Client: My target is the bacterial Smg homolog: MYQRVMAIIGIISDYLADEIDLFEQEEEIVDDLVSLGFDFPEIETAFGWIANLSQGKELNLNLLDLEPESDFQRHFSFEERQLLSTEARSWLSKLRQMDIVDQVAVEDIFDQAMVLAGMNMIGLEDIKVIATMVIVVGRLDPTVRERFLDFLDNDQEIVFH

My starting minibinder is: MSSDDLDEEMNTLFIKIMLRIFLLLASDDDDDEDDKEDKRFLRRLYRAAAVLMVRFDDHPDDEEEREEVREELEEAWEEVEEVAERVRRRNQ

Here is the predicted structure of the unmutated complex.
Amino acid sequence: MYQRVMAIIGIISDYLADEIDLFEQEEEIVDDLVSLGFDFPEIETAFGWIANLSQGKELNLNLLDLEPESDFQRHFSFEERQLLSTEARSWLSKLRQMDIVDQVAVEDIFDQAMVLAGMNMIGLEDIKVIATMVIVVGRLDPTVRERFLDFLDNDQEIVFH
Amino acid sequence: MSSDDLDEEMNTLFIKIMLRIFLLLASDDDDDEDDKEDKRFLRRLYRAAAVLMVRFDDHPDDEEEREEVREELEEAWEEVEEVAERVRRRNQ
Repeated sequence: MYQRVMAIIGIISDYLADEIDLFEQEEEIVDDLVSLGFDFPEIETAFGWIANLSQGKELNLNLLDLEPESDFQRHFSFEERQLLSTEARSWLSKLRQMDIVDQVAVEDIFDQAMVLAGMNMIGLEDIKVIATMVIVVGRLDPTVRERFLDFLDNDQEIVFH
Repeated sequence: MSSDDLDEEMNTLFIKIMLRIFLLLASDDDDDEDDKEDKRFLRRLYRAAAVLMVRFDDHPDDEEEREEVREELEEAWEEVEEVAERVRRRNQ
């Protein structure tokens, strides 16, 4: 389910890369996605996710001015631990520990993963894609984007055979 | 291979394809025609992979269709890897 939403987000991001105004061209984009076989609920979820990315980042930064400078590891709640696999949680912590992204970005990635997961478990490969979409689509900081992309190029990806 | 194992394999393969294509498309190497052509090809591959995922989901009981989709998705992965290698050489 959420893999289909991520596929849709990827297709929409191609329109963004071409500087197409999503709100002016929404009907054409929706028609395109329907022609590929996606249904309206998952399309609507993808558009909502992208809109949420653009708006939520500025608010998160302001709220996190209160973040204490202490532990780079975030303590996940019981509910949060239930939705991320051990591997996914470890990978997110690695991003923070290696200073690839700041705490705001890690929490944004986590928050967006929770939005997309609903009741489903998020595995290692899923969190990597979600993080990539947050960093690439979410326009927060080009230097963070470059650091993140360099990290992924050097990270061992799961090789399928 | 059991149906549950195939579902896991396909989800993982699709995710790998998406991730690799996003990484290649996010590159700021758009200055020459070969890079532009590769990015157009990657965008077509991404859409093809999305269609394959929909076909796989829509035919849960059709073993022959699901196997055909698996083979086509593996071919798509190989094509992404070929583009990645080509891009890597150009940037050295």

Where do they meet?

Consultant: Binder helix 1 lies against largely nonpolar target surface, including Val129, Met133 and Leu152. Helix 2 covers target Leu36 and Phe38 and forms salt bridges with target Arg4, Asp14 and Asp32. All structures and binding outcomes here are computed, with no experiment behind them.

Client: Binder Asn11 rests against target Gln3. Is N11S a good or bad idea?

Consultant: Neither, really. Predicted binding holds steady, so the starting design remains the incumbent, our best so far. Serine hydrogen-bonds to Gln3, apparently an even trade for the lost packing.

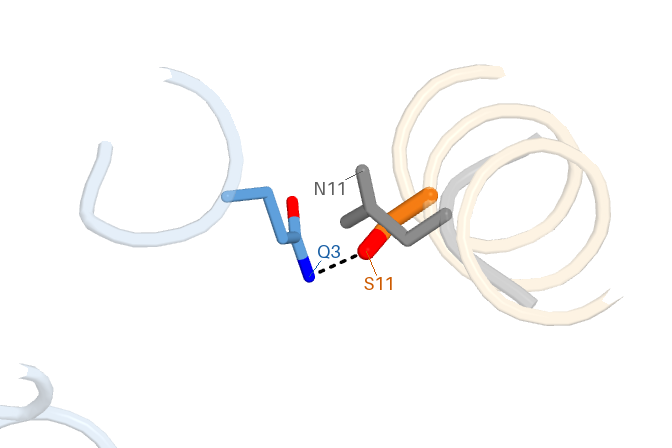
N11S beside target Gln3, with the old side chain gray, the new one orange and target residues blue. Dashes in these pictures mark polar contacts in a single prediction; the text goes by what most predictions agree on, which may be fewer bonds.

Client: Binder Ala26 touches target Leu149. After A26Y, how well does it bind?

Consultant: Probably better, and this mutant becomes the incumbent. Tyrosine reaches target Val136 and hydrogen-bonds to target Ser13, while binder Ile15 and Met18 gain contacts. The ring likely fills space that alanine leaves empty.

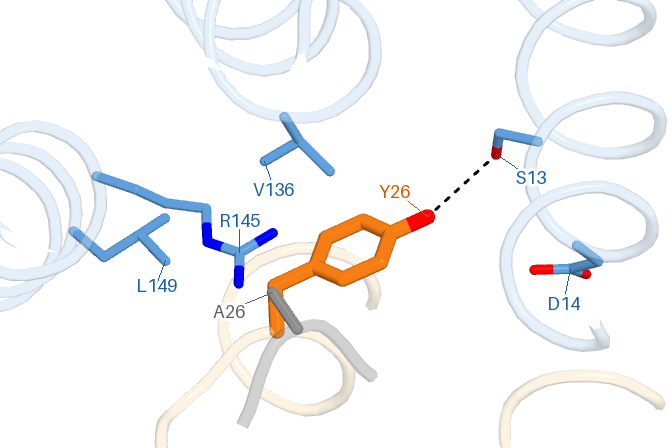
A26Y with target Ser13, Val136 and Leu149.

Client: Binder Ile15 contacts target Gln3, Met6, Glu125 and Asp126. Is the target held less tightly after I15L?

Consultant: No, about equally tightly in the prediction, so isoleucine stays. Leucine trades target Met6 for Val129, which binder Met18 and Phe22 stop touching. These similarly sized hydrophobic residues seem interchangeable here.

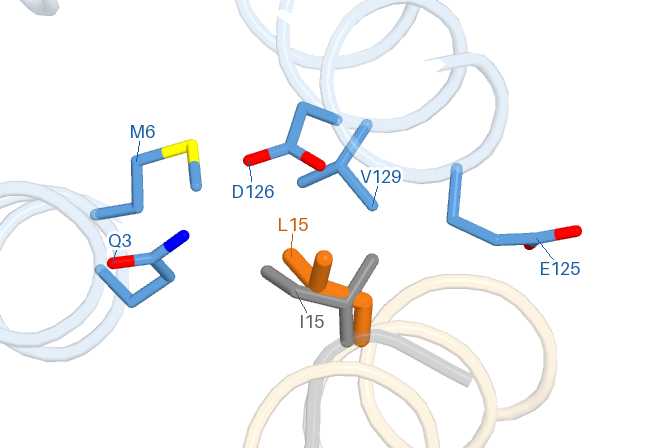
I15L with target Gln3, Met6, Glu125, Asp126 and Val129.

Client: What about F14H, L19Y, D28G and R47K? Binder Phe14 touches target Ala7, and Leu19 meets target Lys128, Val129, Leu152 and Gln156. Binder Asp28 sits near like-charged target Glu146, while Arg47 pairs with target Asp32 and touches Leu36. Good idea or bad?

Consultant: Bad; predicted binding drops, and we keep the incumbent. Histidine only grazes the target, tyrosine loses Gln156, and lysine touches target Ile11 without the salt bridge. Those losses may outweigh any repulsion that glycine relieves, though no mutation is isolated.

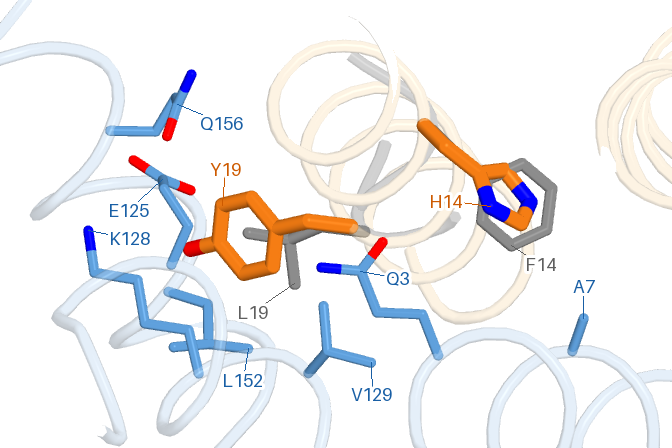
L19Y and F14H with target Gln3, Ala7, Lys128, Val129, Leu152 and Gln156.

Client: Take N11F, L19V and Y46R. Binder Asn11 touches target Gln3, and Leu19 sits by target Val129 and Leu152. Binder Tyr46 covers target Ala7, Gly10 and Ile11 and hydrogen-bonds to nearby backbone. How well does this mutant bind?

Consultant: Probably far less well, so it is set aside. No reliable bound arrangement emerges, leaving no contacts to interpret. Shortening Leu19 might leave a gap, but I cannot single out a cause.

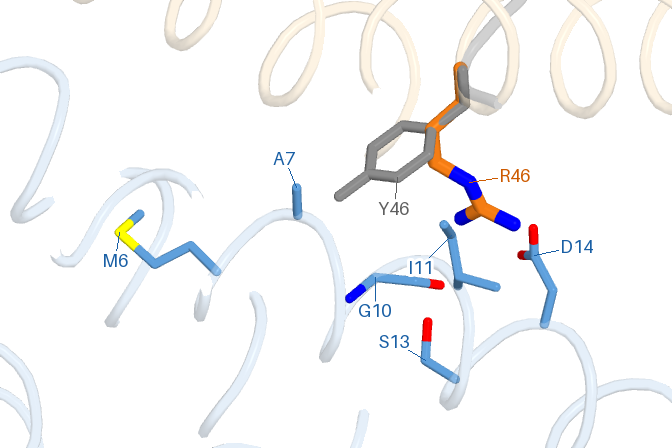
Y46R overlaid on the incumbent's pose, with target Ala7, Gly10, Ile11, Ser13 and Asp14.

Client: Binder Leu23 lies against target Leu152, Asp153 and Gln156, Asn11 meets target Gln3, and Arg47 pairs with target Asp32. Do N11D, L23E and R47M loosen the hold?

Consultant: Yes, predicted binding is far weaker, and the incumbent stands. The mutant's placement is uncertain. Glutamate would put negative charge beside target Leu152 and Asp153, and methionine cannot form a salt bridge; either could contribute.

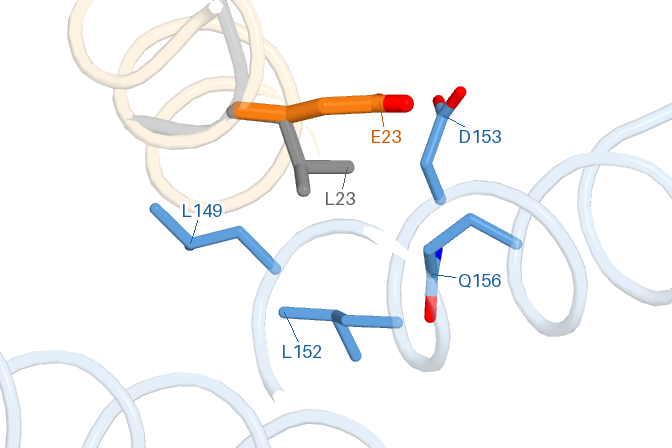
L23E overlaid on the incumbent's pose, with target Leu149, Leu152, Asp153 and Gln156.

Client: Back to binder Ile15, among target Gln3, Met6, Glu125 and Asp126. Is I15N a good or bad idea?

Consultant: Bad; computed affinity falls, so we retain isoleucine. Asparagine touches only target Val129, and binder Phe14, Met18 and Phe22 lose contacts, despite gains elsewhere. Position 15 seems to need nonpolar bulk, even beside acidic residues, whose side chains also have carbon atoms to lean on.

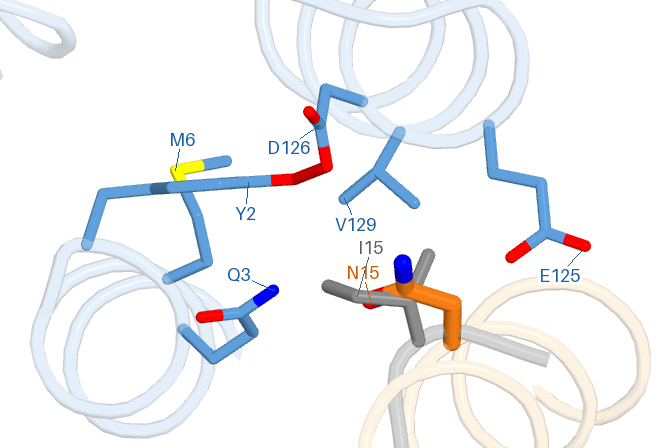
I15N with target Gln3, Met6, Glu125, Asp126 and Val129.

Client: Consider L23R, Y26T, R47M and A50I. Binder Leu23 touches target Leu152, Tyr26 reaches target Ser13 and Val136, Arg47 pairs with target Asp32, and Ala50 meets target Phe38. How does binding fare?

Consultant: Probably far worse, and nothing carries forward. Without a trustworthy complex I can only speculate: threonine lacks the ring's reach, isoleucine may crowd Phe38, and again position 23 gains a charge while 47 loses one.

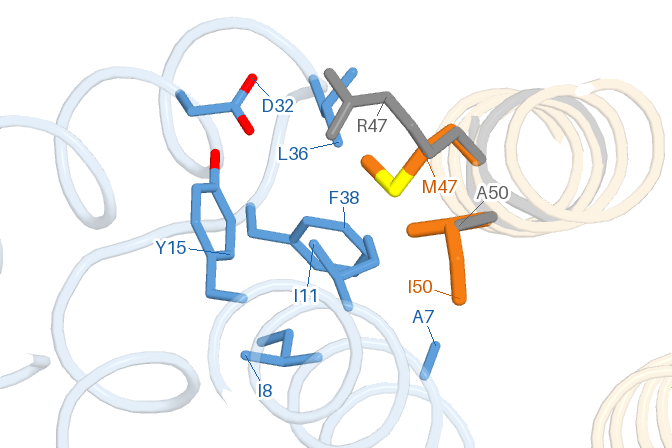
R47M and A50I overlaid on the incumbent's pose, with target Ile11, Asp32, Leu36 and Phe38.

Client: Binder Asn11 touches target Gln3, Thr12 has no lasting contact, Phe14 meets target Ala7, and Tyr46 covers target Ala7, Gly10 and Ile11. Is the hold looser after N11S, T12S, F14W and Y46R?

Consultant: No, it is predicted to be tighter, making this the incumbent. Binder Ser11 hydrogen-bonds to target Gln3, and Trp14 spans target Gln3, Met6 and Ala7. Binder Arg46 hydrogen-bonds to target Ser13 and the Gly10 backbone and pairs with Asp14, while Arg43 gains a salt bridge to target Asp18.

Broader packing and matched charges plausibly help, but the credit belongs to the set. Y46R also appears in an earlier mutant with far weaker predicted binding, so its company evidently matters.

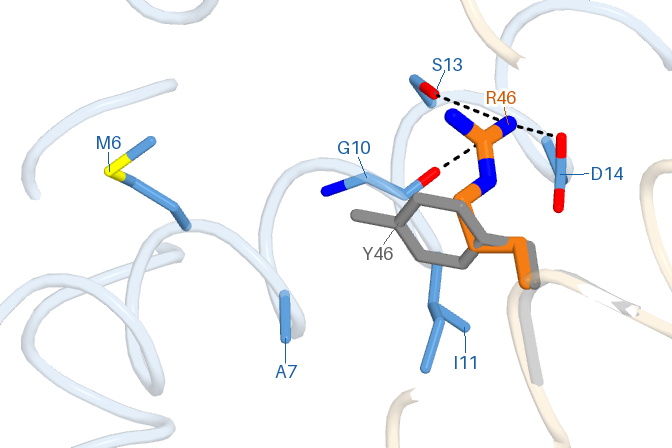
Y46R with target Ala7, Gly10, Ile11, Ser13 and Asp14.

Client: Binder Met18 grazes target Met6, Ala7 and Gly10, Tyr26 touches target Val136, and Arg43 meets target Asp14 and Asp18. Are M18L, Y26W and R43H a good or bad idea?

Consultant: Bad; modelled binding drops, and the incumbent stays. Leucine contacts target Met6 and Val129, and tryptophan adds target Ala17. Histidine hydrogen-bonds to Asp14 but loses the Asp18 salt bridge, which may cost more than the extra packing supplies.

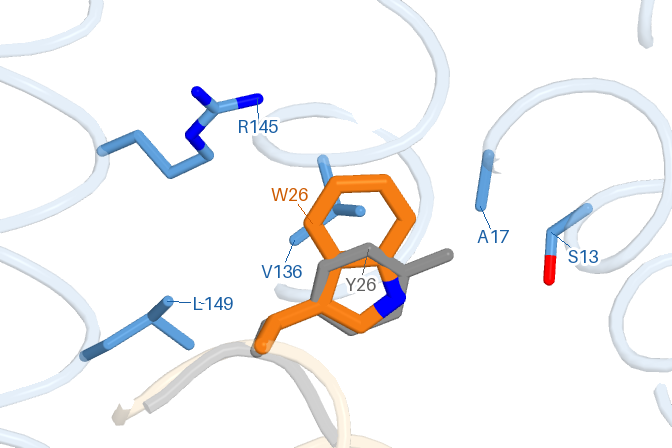
Y26W with target Ser13, Ala17 and Val136.

Client: Binder Ala84, on helix 3, has no regular target contact. How well does A84R bind?

Consultant: Probably about as well, so alanine stays. Arginine forms a salt bridge with target Glu157, but a peripheral pair may gain little when water competes for both charges.

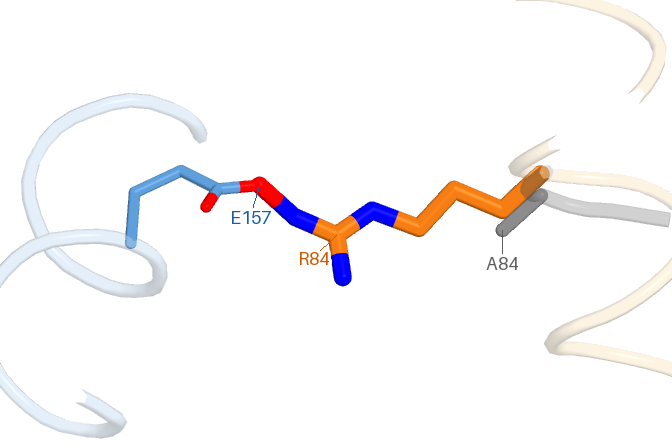
A84R with target Glu157.

Client: Binder Phe22 contacts target Val129, Thr132 and Met133, Met53 meets target Gln3 and Arg4, Val54 touches target Gly37 and Phe38, and Glu81 has no stable partner. Do F22Y, M53F, V54A and E81F loosen the hold?

Consultant: Yes, greatly, according to the prediction, so none is kept. Tyrosine loses Val129, and alanine loses Gly37 while gaining a backbone hydrogen bond to Arg4. Binder Phe53 keeps the same partners, and Phe81 merely brushes target Ile158. A hydroxyl in nonpolar surroundings and thinner packing might contribute, but the contacts hardly explain so large a fall.

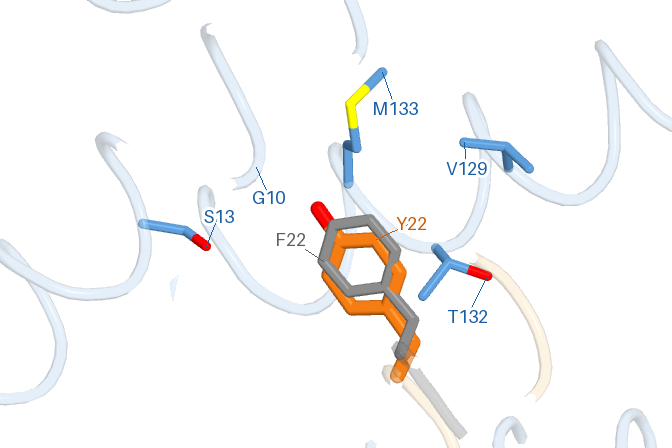
F22Y with target Val129, Thr132 and Met133.

Client: Binder Arg20 has no persistent contact, while Arg46 and Arg47 pair with target Asp14 and Asp32, respectively. R20V, R46E and R47E: good idea or bad?

Consultant: Bad; predicted affinity plunges, and we keep the incumbent. Both salt bridges vanish, binder Glu46 sits near negative target Asp14, and binder Phe22 and Tyr26 leave target Met133 and Val136. Reversing charges against this acidic patch is the likeliest cause.

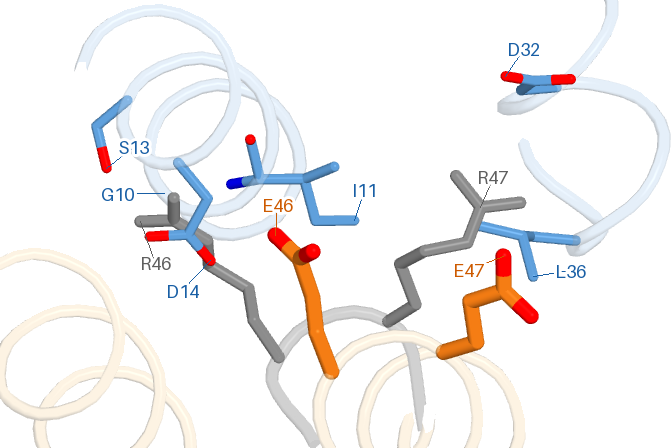
R46E and R47E with target Ile11, Asp14, Asp32 and Leu36.

Client: Binder Ile15 now touches target Glu125, Asp126 and Val129, Asp34 has no steady partner, and Met53 meets target Gln3 and Arg4. After I15L, D34E and M53L, how well does it bind?

Consultant: Probably better, and this becomes the incumbent. Both leucines keep their predecessors' partners, binder Glu34 stays unengaged, and binder Ser12 gains a hydrogen bond to target Glu125. A subtly better fit is possible, but the contacts explain little, and I15L alone makes no clear difference in the earlier design.

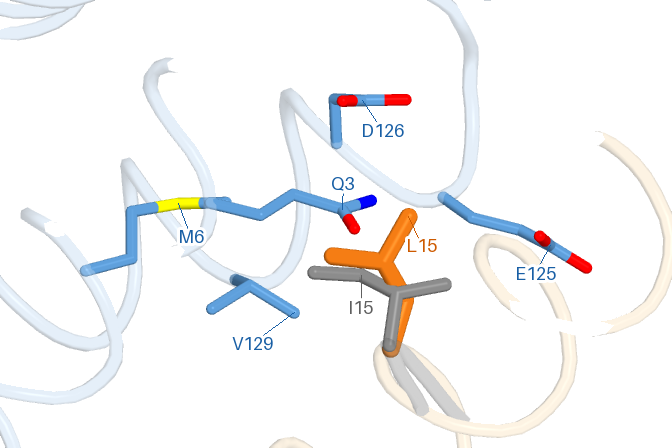
I15L with target Glu125, Asp126 and Val129.

Client: Binder Leu15 touches target Glu125, Asp126 and Val129, Arg43 and Arg46 both pair with target Asp14, and Arg88 has no regular contact. Is the hold looser after L15Y, R43N, R46W and R88Q?

Consultant: Yes, looser in the prediction, so the incumbent remains. Tyrosine hydrogen-bonds to Asp126, asparagine to Asp14, tryptophan reaches target Ala7 and Met133, and glutamine touches target Phe160. These apparently cannot offset losing the salt bridges to target Asp14 and Asp18 and binder Ser12's hydrogen bond.

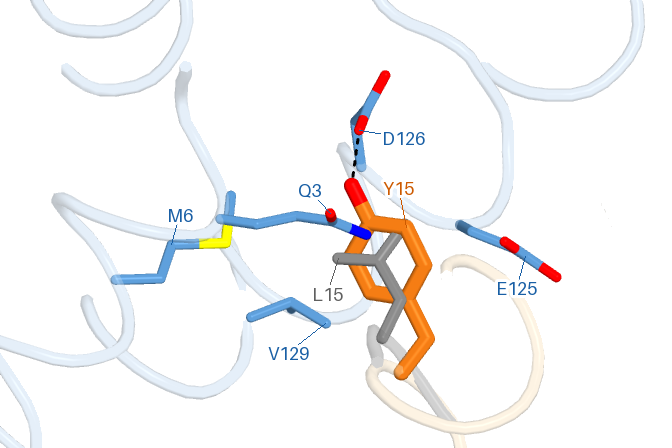
L15Y with target Gln3, Glu125, Asp126 and Val129.

Client: Binder Glu85 just brushes target Phe160. Is E85Q a good or bad idea?

Consultant: Neither; expected binding holds steady, and glutamate stays. Glutamine makes no lasting contact, suggesting this position contributes little.

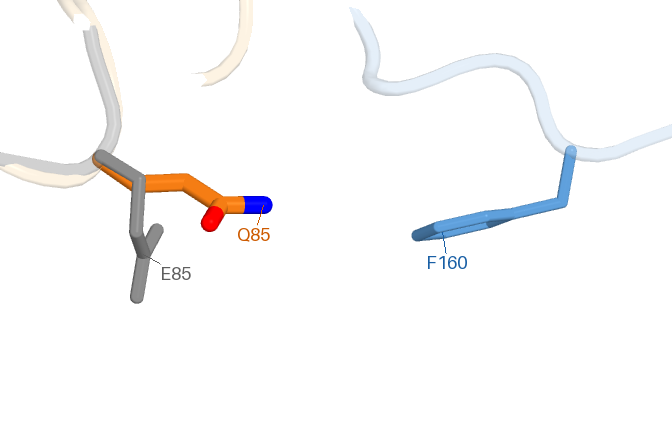
E85Q with target Phe160.

Client: Which design comes out best?

Consultant: The one carrying N11S, T12S, F14W, I15L, A26Y, D34E, Y46R and M53L, with a confidently modelled interface and far better predicted binding than the start: MSSDDLDEEMSSLWLKIMLRIFLLLYSDDDDDEEDKEDKRFLRRLRRAAAVLLVRFDDHPDDEEEREEVREELEEAWEEVEEVAERVRRRNQ

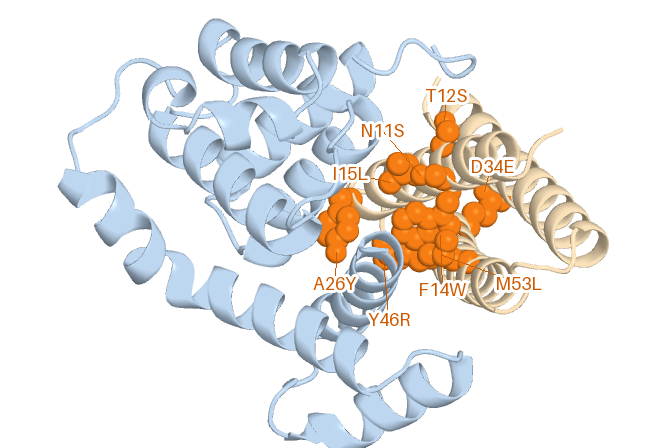
The final complex, with the target pale blue, the binder pale orange and side chains that differ from the start as orange spheres.

Client: What does this target want from a binder?

Consultant: The predictions favor a hydrophobic face on binder helix 1: Trp14 over target Met6 and Ala7, leucine or isoleucine at 15 near target Val129, Leu19 and Leu23 against target Leu152, Phe22 against target Met133, and Tyr26 reaching target Val136. At the edge, binder Ser11 and Ser12 hydrogen-bond to target Gln3 and Glu125.

On helix 2, they favor arginines at 43, 46 and 47 facing target Asp14, Asp18 and Asp32. Binder Ala50, Val51 and Val54 cover the target's Leu36 to Phe38 stretch, while Leu53 and Asp57 meet target Arg4.

They argue against a small polar residue at 15 and, less certainly because those mutations come in groups, against charge at 23, shrinking the hydrophobic side chains, or replacing those arginines, especially with acidic residues.